Designing a minibinder against a Sinorhizobium DUF6950 family protein

A phenylalanine on a strand offers a flat, nonpolar surface at the binding site of this target, a DUF6950 family protein from Sinorhizobium. The site also includes an arginine-bearing loop and a stretch rich in threonine.

The target sequence is: MRETLAQFIAANSAMPWTPGGAVDCCLALAEWAIWLGYPDPAAHLRGAYEPGQGQLDILARYGGALPLVASCAAAIGGRPVAVPEIGNIGVVGSARNPLRQFGVIHDGHSWLTRTPTGWTTVSAKALGIWKI

The starting binder, 93 residues long, is: MSEMKKLAEKFLEYYRKFKNTNDEKEKDKYEQKMFEIVMKIREKIAKKRTQEELNTKYKEGMDILNGLLDALISGSPDQEEFAKALLKSPLLD

This is the structural model for those sequences.
Amino acid sequence: MRETLAQFIAANSAMPWTPGGAVDCCLALAEWAIWLGYPDPAAHLRGAYEPGQGQLDILARYGGALPLVASCAAAIGGRPVAVPEIGNIGVVGSARNPLRQFGVIHDGHSWLTRTPTGWTTVSAKALGIWKI
Amino acid sequence: MSEMKKLAEKFLEYYRKFKNTNDEKEKDKYEQKMFEIVMKIREKIAKKRTQEELNTKYKEGMDILNGLLDALISGSPDQEEFAKALLKSPLLD
């Protein structure tokens, strides 16, 4: 898992990235699932919204990034867990504001989030964690 | 003043507004603006600088910028200190 995650982070960081929104964070987690060999859990989202502003429509439909990521995780047989392990996906951020929720991947020590400059650590507690 | 330093100043302006309101909807609005600013700065850096430069020449600046994002996501008051330090960083030149 550690080597596989490191290879994904390196390959994904070299790819172009649009400015981060909650749906864009979910797509980054979907790329990780595809890397692991799962069918694309976000296939239904691709081409379903305009870049940028269209993310608000998707978030309104799902009620935020937390339920969105939960839905995508369930579609590939992901299981909710209480304690994070390397390779787990998650959502961090505000429980109160569904527009301030961010998709993350656990590296064994910290949560990582995708930004235009690559992946960086976040110390916030997770609102949800899934083993995939 | 560079565009990225102007954005960092705007971050501090929104942070002051965030601190000075008790209205949760206003706080959420200001936090959203602050997040958009941080992501825009990161996007401009990704277009202007190579990963090698970010890992070597600009490493201190990147540590500050990463700390700002973490503080913002976590709701830490340290975000003001990080933003002020970022304004002085050659990373944003």

All the structures and changes in binding described here come from computation, and none has been measured.

The binder approaches with its second and third helices. On helix 2, E24 and D28 form salt bridges with target R96, F35 rests against the target's phenylalanine, F102, and R42 hydrogen-bonds to target T115 and T117. On helix 3, D70 hydrogen-bonds to target S123, and I73 lies against target F102 and V122. Each variant changes the working design, meaning the best binder so far, and is compared with it.

1. What does I45L do on helix 2? It is predicted to stabilize the complex. I45 sits against target T117, whereas L45 only grazes it, so the direct contact does not explain the gain. Leucine generally suits a helix better than isoleucine, which branches next to the backbone, and that may be the benefit. L45 enters the working design.

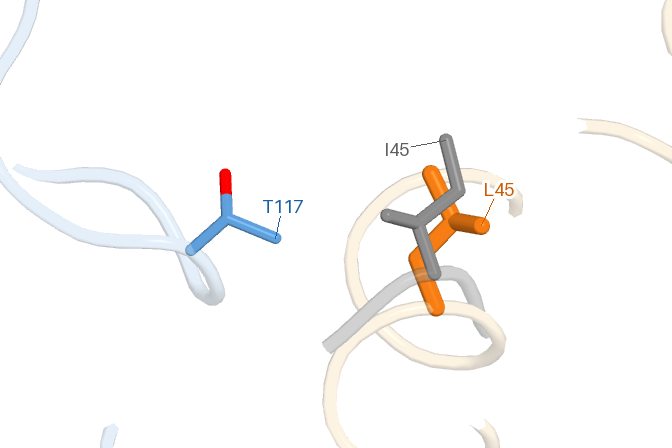
I45L beside target T117, with the old side chain in gray, the new one in orange and the target in blue. Each close-up shows one of several predicted models, with close polar atoms joined by dashes; a bond that most other predictions lack is treated as absent in the text.

2. How does the complex respond to L54P+D70N, both on helix 3? The modelled interaction gets much weaker. Beforehand, L54 touches target T117, while D70 lies against target V122 and hydrogen-bonds to both the backbone and side chain of target S123. The variant cannot be placed reliably, so its contacts are unknown. Proline is a plausible culprit because it lacks the backbone NH that helices use, but this pair cannot separate the two effects. Neither change is kept.

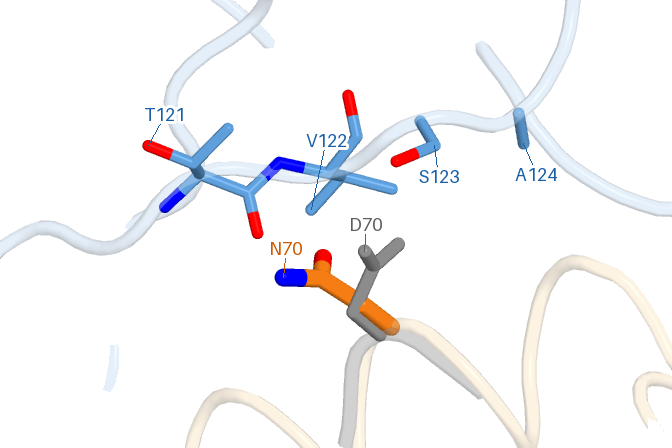
D70N near target V122 and S123, with the variant laid onto the earlier design's pose.

3. What follows from R42F+A46R on helix 2? This pair is predicted to stabilize the complex greatly. F42 gives up the arginine's hydrogen bonds to target T115 and T117 but still covers the target's T115, P116 and T117. R46 reaches target P116, which alanine hardly met, and binder M39 gains contact with target P19. An aromatic ring and arginine's long carbon stem both suit a proline surface, so better packing may outweigh the lost bonds. Neither change can be credited alone, and both are carried forward.

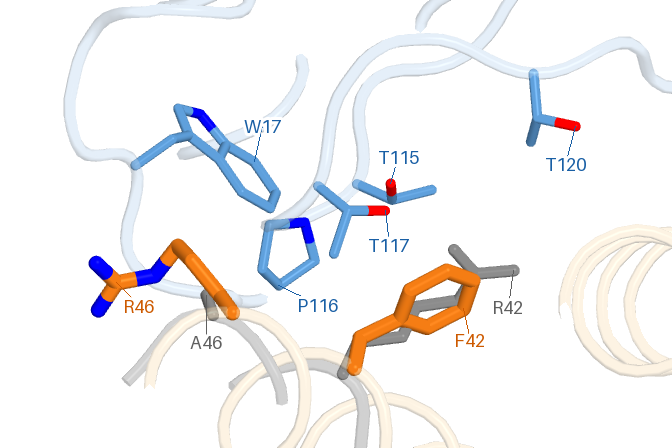
R42F+A46R with target W17, T115, P116 and T117.

4. Does lengthening an acid on helix 2, with D28E, make a difference? Yes, the modelled interaction gets weaker. D28 forms a salt bridge with target R96 and touches target N97. E28 keeps only the latter contact, and binder E24 also stops resting against target R96. Since the charge is the same, the extra methylene probably puts the carboxylate in a poorer position. D28 stays.

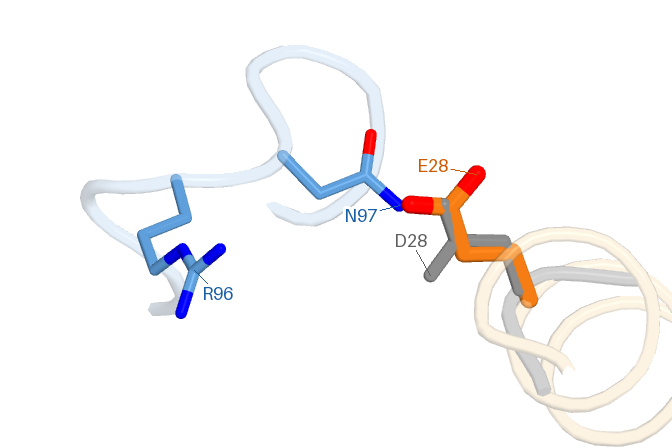
D28E beside target R96 and N97.

5. What happens when helix 3 takes D70T+I73W? A large destabilization is predicted. The working design has D70 bonded to target S123 and I73 against target F102, but no dependable arrangement emerges for the variant. Threonine may be unable to reproduce the aspartate's bonds, and tryptophan may be too bulky, though their shares are unknown. Both are dropped.

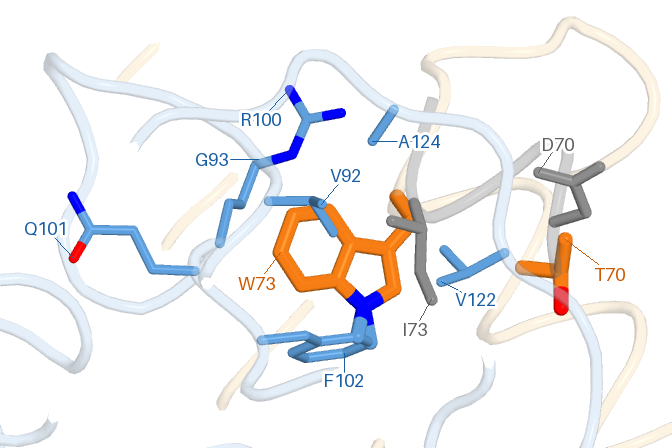
D70T+I73W among target V92, R100, F102, V122 and A124.

6. How does I73L, an exchange of isomers on helix 3, fare? It is predicted to destabilize the complex severely. L73 still meets target F102 and adds target V122. Elsewhere, binder M39 shifts from target P19 to P116, and binder Q51 gains a hydrogen bond to the target T117 backbone. However, binder E43 leaves target P19, and binder E24 loses its packing against target R96. These mixed effects do not readily explain so large a loss, but they suggest that isoleucine's branching helps set how the whole binder sits. I73 is retained.

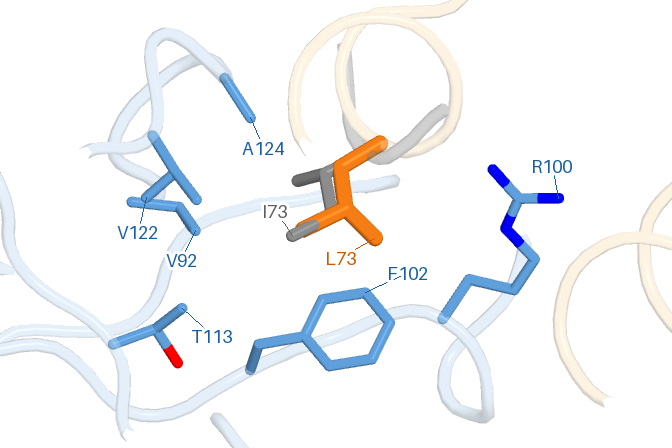
I73L with target V92, F102, T113 and V122.

7. What is the effect of E31Y+D70H, one change on each contacting helix? The modelled interaction becomes far weaker. E31 only brushes target R100, whereas Y31 lies against it and target F102. H70 keeps the hydrogen bond to the target S123 backbone but loses the one to its side chain, along with contact with target V122. Binder F18, D28 and Q32 find new partners in target R100, L99 and G20 respectively, yet binder E24 and D28 both lose their salt bridges to target R96. The added contacts apparently cannot repay the lost polar ones, and the variant is set aside.

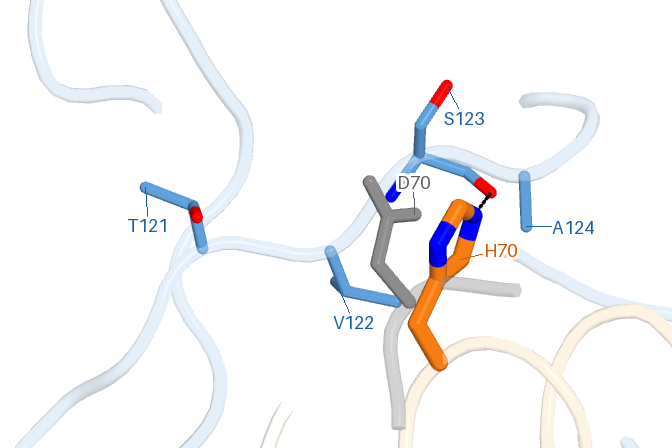
D70H beside target T121, V122, S123 and A124.

8. What comes of reversing a charge on helix 2 with E43K? The complex is predicted to be much less stable. E43 rests against target P19, while K43 finds no lasting partner. Binder M39 also loses target P19, and binder E24 no longer packs against target R96, although binder E31 gains a salt bridge to target R100. Lost packing or less favorable electrostatics may be responsible, but E43 has no salt bridge to the target that would confirm a role for charge. The working design keeps E43.

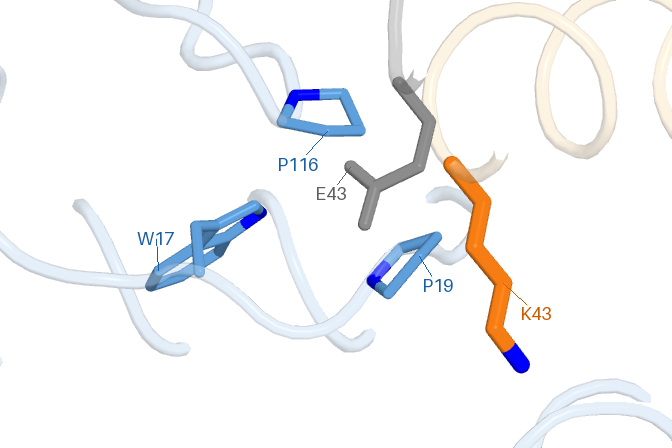
E43K near target W17, P19 and P116.

9. What if two acids become neutral, as in E24Y+D70N? The modelled interaction is essentially unchanged. On helix 2, Y24 still lies against target R96 but cannot form the salt bridge. On helix 3, N70 preserves the hydrogen bonds to target S123 and the contact with target V122. Binder E43 and S74 gain contacts with target P116 and A124 respectively. Unless opposing effects cancel, position 70 seems to depend more on shape and hydrogen bonding than on charge, which also points toward proline as the trouble in variant 2. The working design stays as it is.

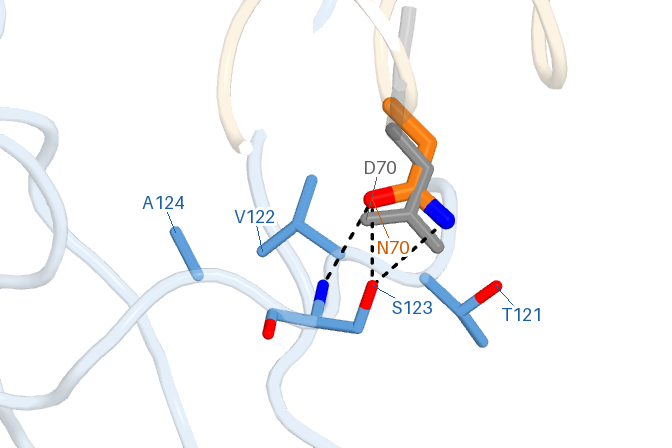
D70N with target V122, S123 and A124.

10. How does Q32D+F35W on helix 2 turn out? It is predicted to destabilize the complex. Q32 lies along target R100 and hydrogen-bonds to it, while the shorter D32 only skims target N97 and R100, forming no salt bridge despite its charge. W35 meets target F102 as F35 does, and binder Q51 gains a bond to the target T117 backbone. The lost bond at position 32 or the added bulk at 35 could each contribute. Neither change is adopted.

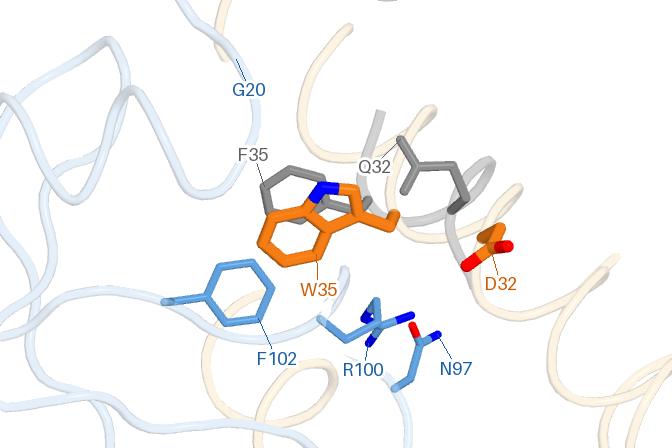
Q32D+F35W with target G20, N97, R100 and F102.

11. What does a hydroxyl group do on helix 3, in I73T? The change weakens the modelled interaction. T73 keeps contact with target F102, adds target V122 and hydrogen-bonds to the target S123 backbone. Binder Q51 also bonds to the target T117 backbone, but binder E24 and M39 lose their packing against target R96 and P19. Threonine branches as isoleucine does, which may be why it costs less than leucine, while its smaller, polar side chain probably suits this nonpolar patch less well than isoleucine's. I73 remains.

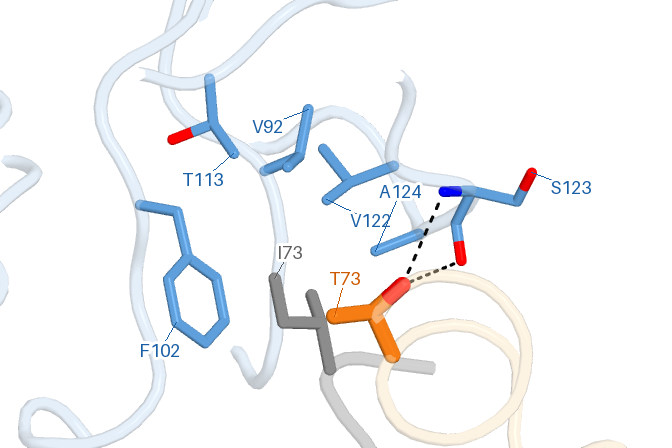
I73T beside target F102, V122 and S123.

12. What results from shrinking two side chains on helix 2, with Q32N+F35I? The modelled interaction gets stronger. Position 32 trades its hydrogen bond to target R100 for one to target N97 and also touches target L99. Position 35 moves from target F102 to R100. Binder E31 now bonds to target N97 and forms a salt bridge with target R100, which also hydrogen-bonds to the backbone of binder I73. Binder M39 loses target P19. The smaller residues may together let the target's arginine loop settle into a richer polar network. Both join the working design.

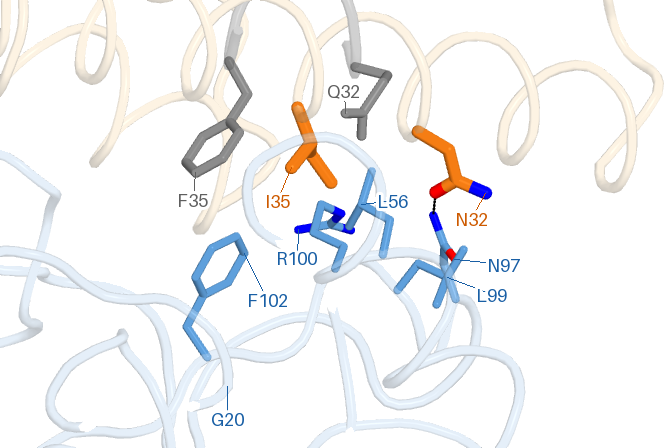
Q32N+F35I with target N97, L99, R100 and F102.

13. Where does D28L+I35A, again on helix 2, lead? The prediction is a less stable complex. L28 still touches target N97 but cannot form the salt bridge to target R96, and A35 loses target R100 without finding another steady contact. Binder E24 loses its packing on target R96, and binder S74 lets go of target A124. The result fits the value of aspartate suggested by variant 4, although the gap left by alanine may matter too. D28 and I35 are kept.

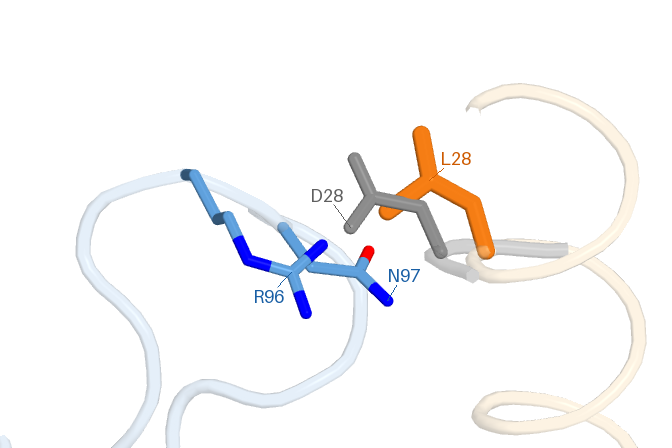
D28L beside target R96 and N97.

14. How do E24P+R46Y, toward opposite ends of helix 2, affect the complex? Its predicted stability is about the same. P24 makes only glancing contact with target R96, where E24 rests against it. Y46 keeps the arginine's contacts with target W17 and P116, adds target P16 and hydrogen-bonds to the target W17 backbone. Binder M62 also gains target T117. Gains at one end may offset losses at the other, or both changes may be nearly neutral, as proline is often tolerated near the start of a helix. Neither is carried forward.

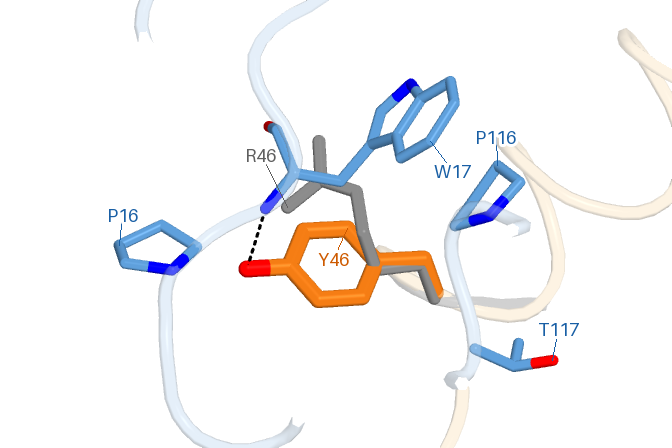
R46Y with target P16, W17 and P116.

15. What does E36D+S74F bring? The modelled interaction holds roughly steady. On helix 2, the shorter D36 all but loses the glutamate's contact with target L56. On helix 3, F74 still lies against target A124 but gives up serine's hydrogen bond to its backbone. These contacts may contribute little, or the ring's larger surface may compensate. The working design is unchanged.

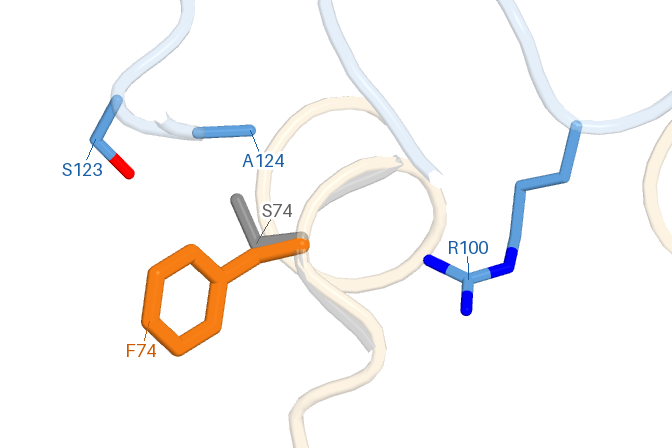
S74F near target R100, S123 and A124.

16. What happens with D70W+S74I on helix 3? The pair is predicted to destabilize the complex greatly. The hydrogen bonds from D70 to target S123 and from S74 to the target A124 backbone disappear, and the binder adopts a different pose. W70 now lies against target W17, T115 and P116, and I74 against target F102. Since variant 15 tolerates losing the serine, the bulky tryptophan is the likelier cause, though it is not tested alone. Both changes are discarded.

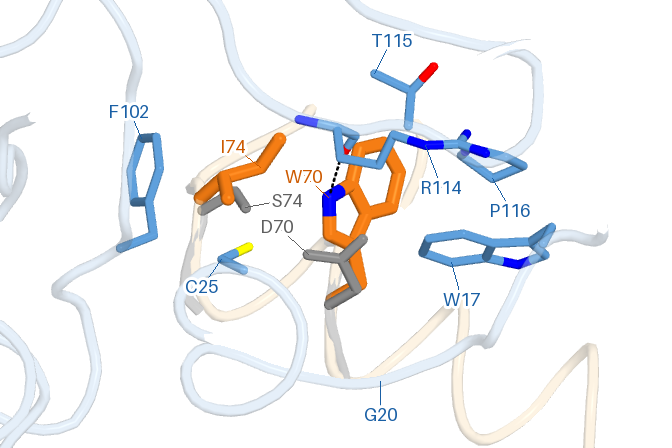
D70W+S74I with target W17, F102, T115 and P116, with the old binder laid onto the new pose.

The best design overall is variant 12, which carries Q32N+F35I+R42F+I45L+A46R relative to the start. Its modelled interaction is far stronger than the starting binder's, and its interface is predicted with confidence.

Its sequence is: MSEMKKLAEKFLEYYRKFKNTNDEKEKDKYENKMIEIVMKIFEKLRKKRTQEELNTKYKEGMDILNGLLDALISGSPDQEEFAKALLKSPLLD

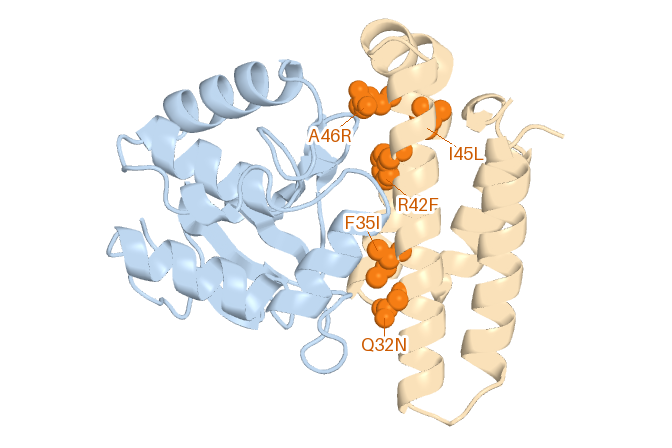
The whole final complex, with the target in pale blue, the binder in pale orange and the side chains that differ from the start as orange spheres.

Along helix 2, the predictions favor well-placed polar groups facing the target loop from R96 to R100: aspartate at binder position 28, glutamate at 31, and asparagine at 32 paired with a medium-sized isoleucine at 35. In that arrangement binder M39 covers target F102. Against target T115 to T117, they favor the packing of binder F42 and R46 together, with leucine at 45. On helix 3, they favor a compact hydrogen-bonding residue at 70 for target S123, either aspartate or apparently asparagine, and isoleucine at 73 against target F102 and V122. Binder positions 24, 36, 46 and 74 look more permissive, though only paired changes support this.

The predictions argue against lengthening binder D28, putting lysine at 43, or replacing I73 with leucine or threonine. With less certainty, because the changes come in pairs, they also disfavor leucine at 28, aspartate at 32, tryptophan or alanine at 35, proline at 54, tryptophan at 73, and threonine, histidine or tryptophan at 70.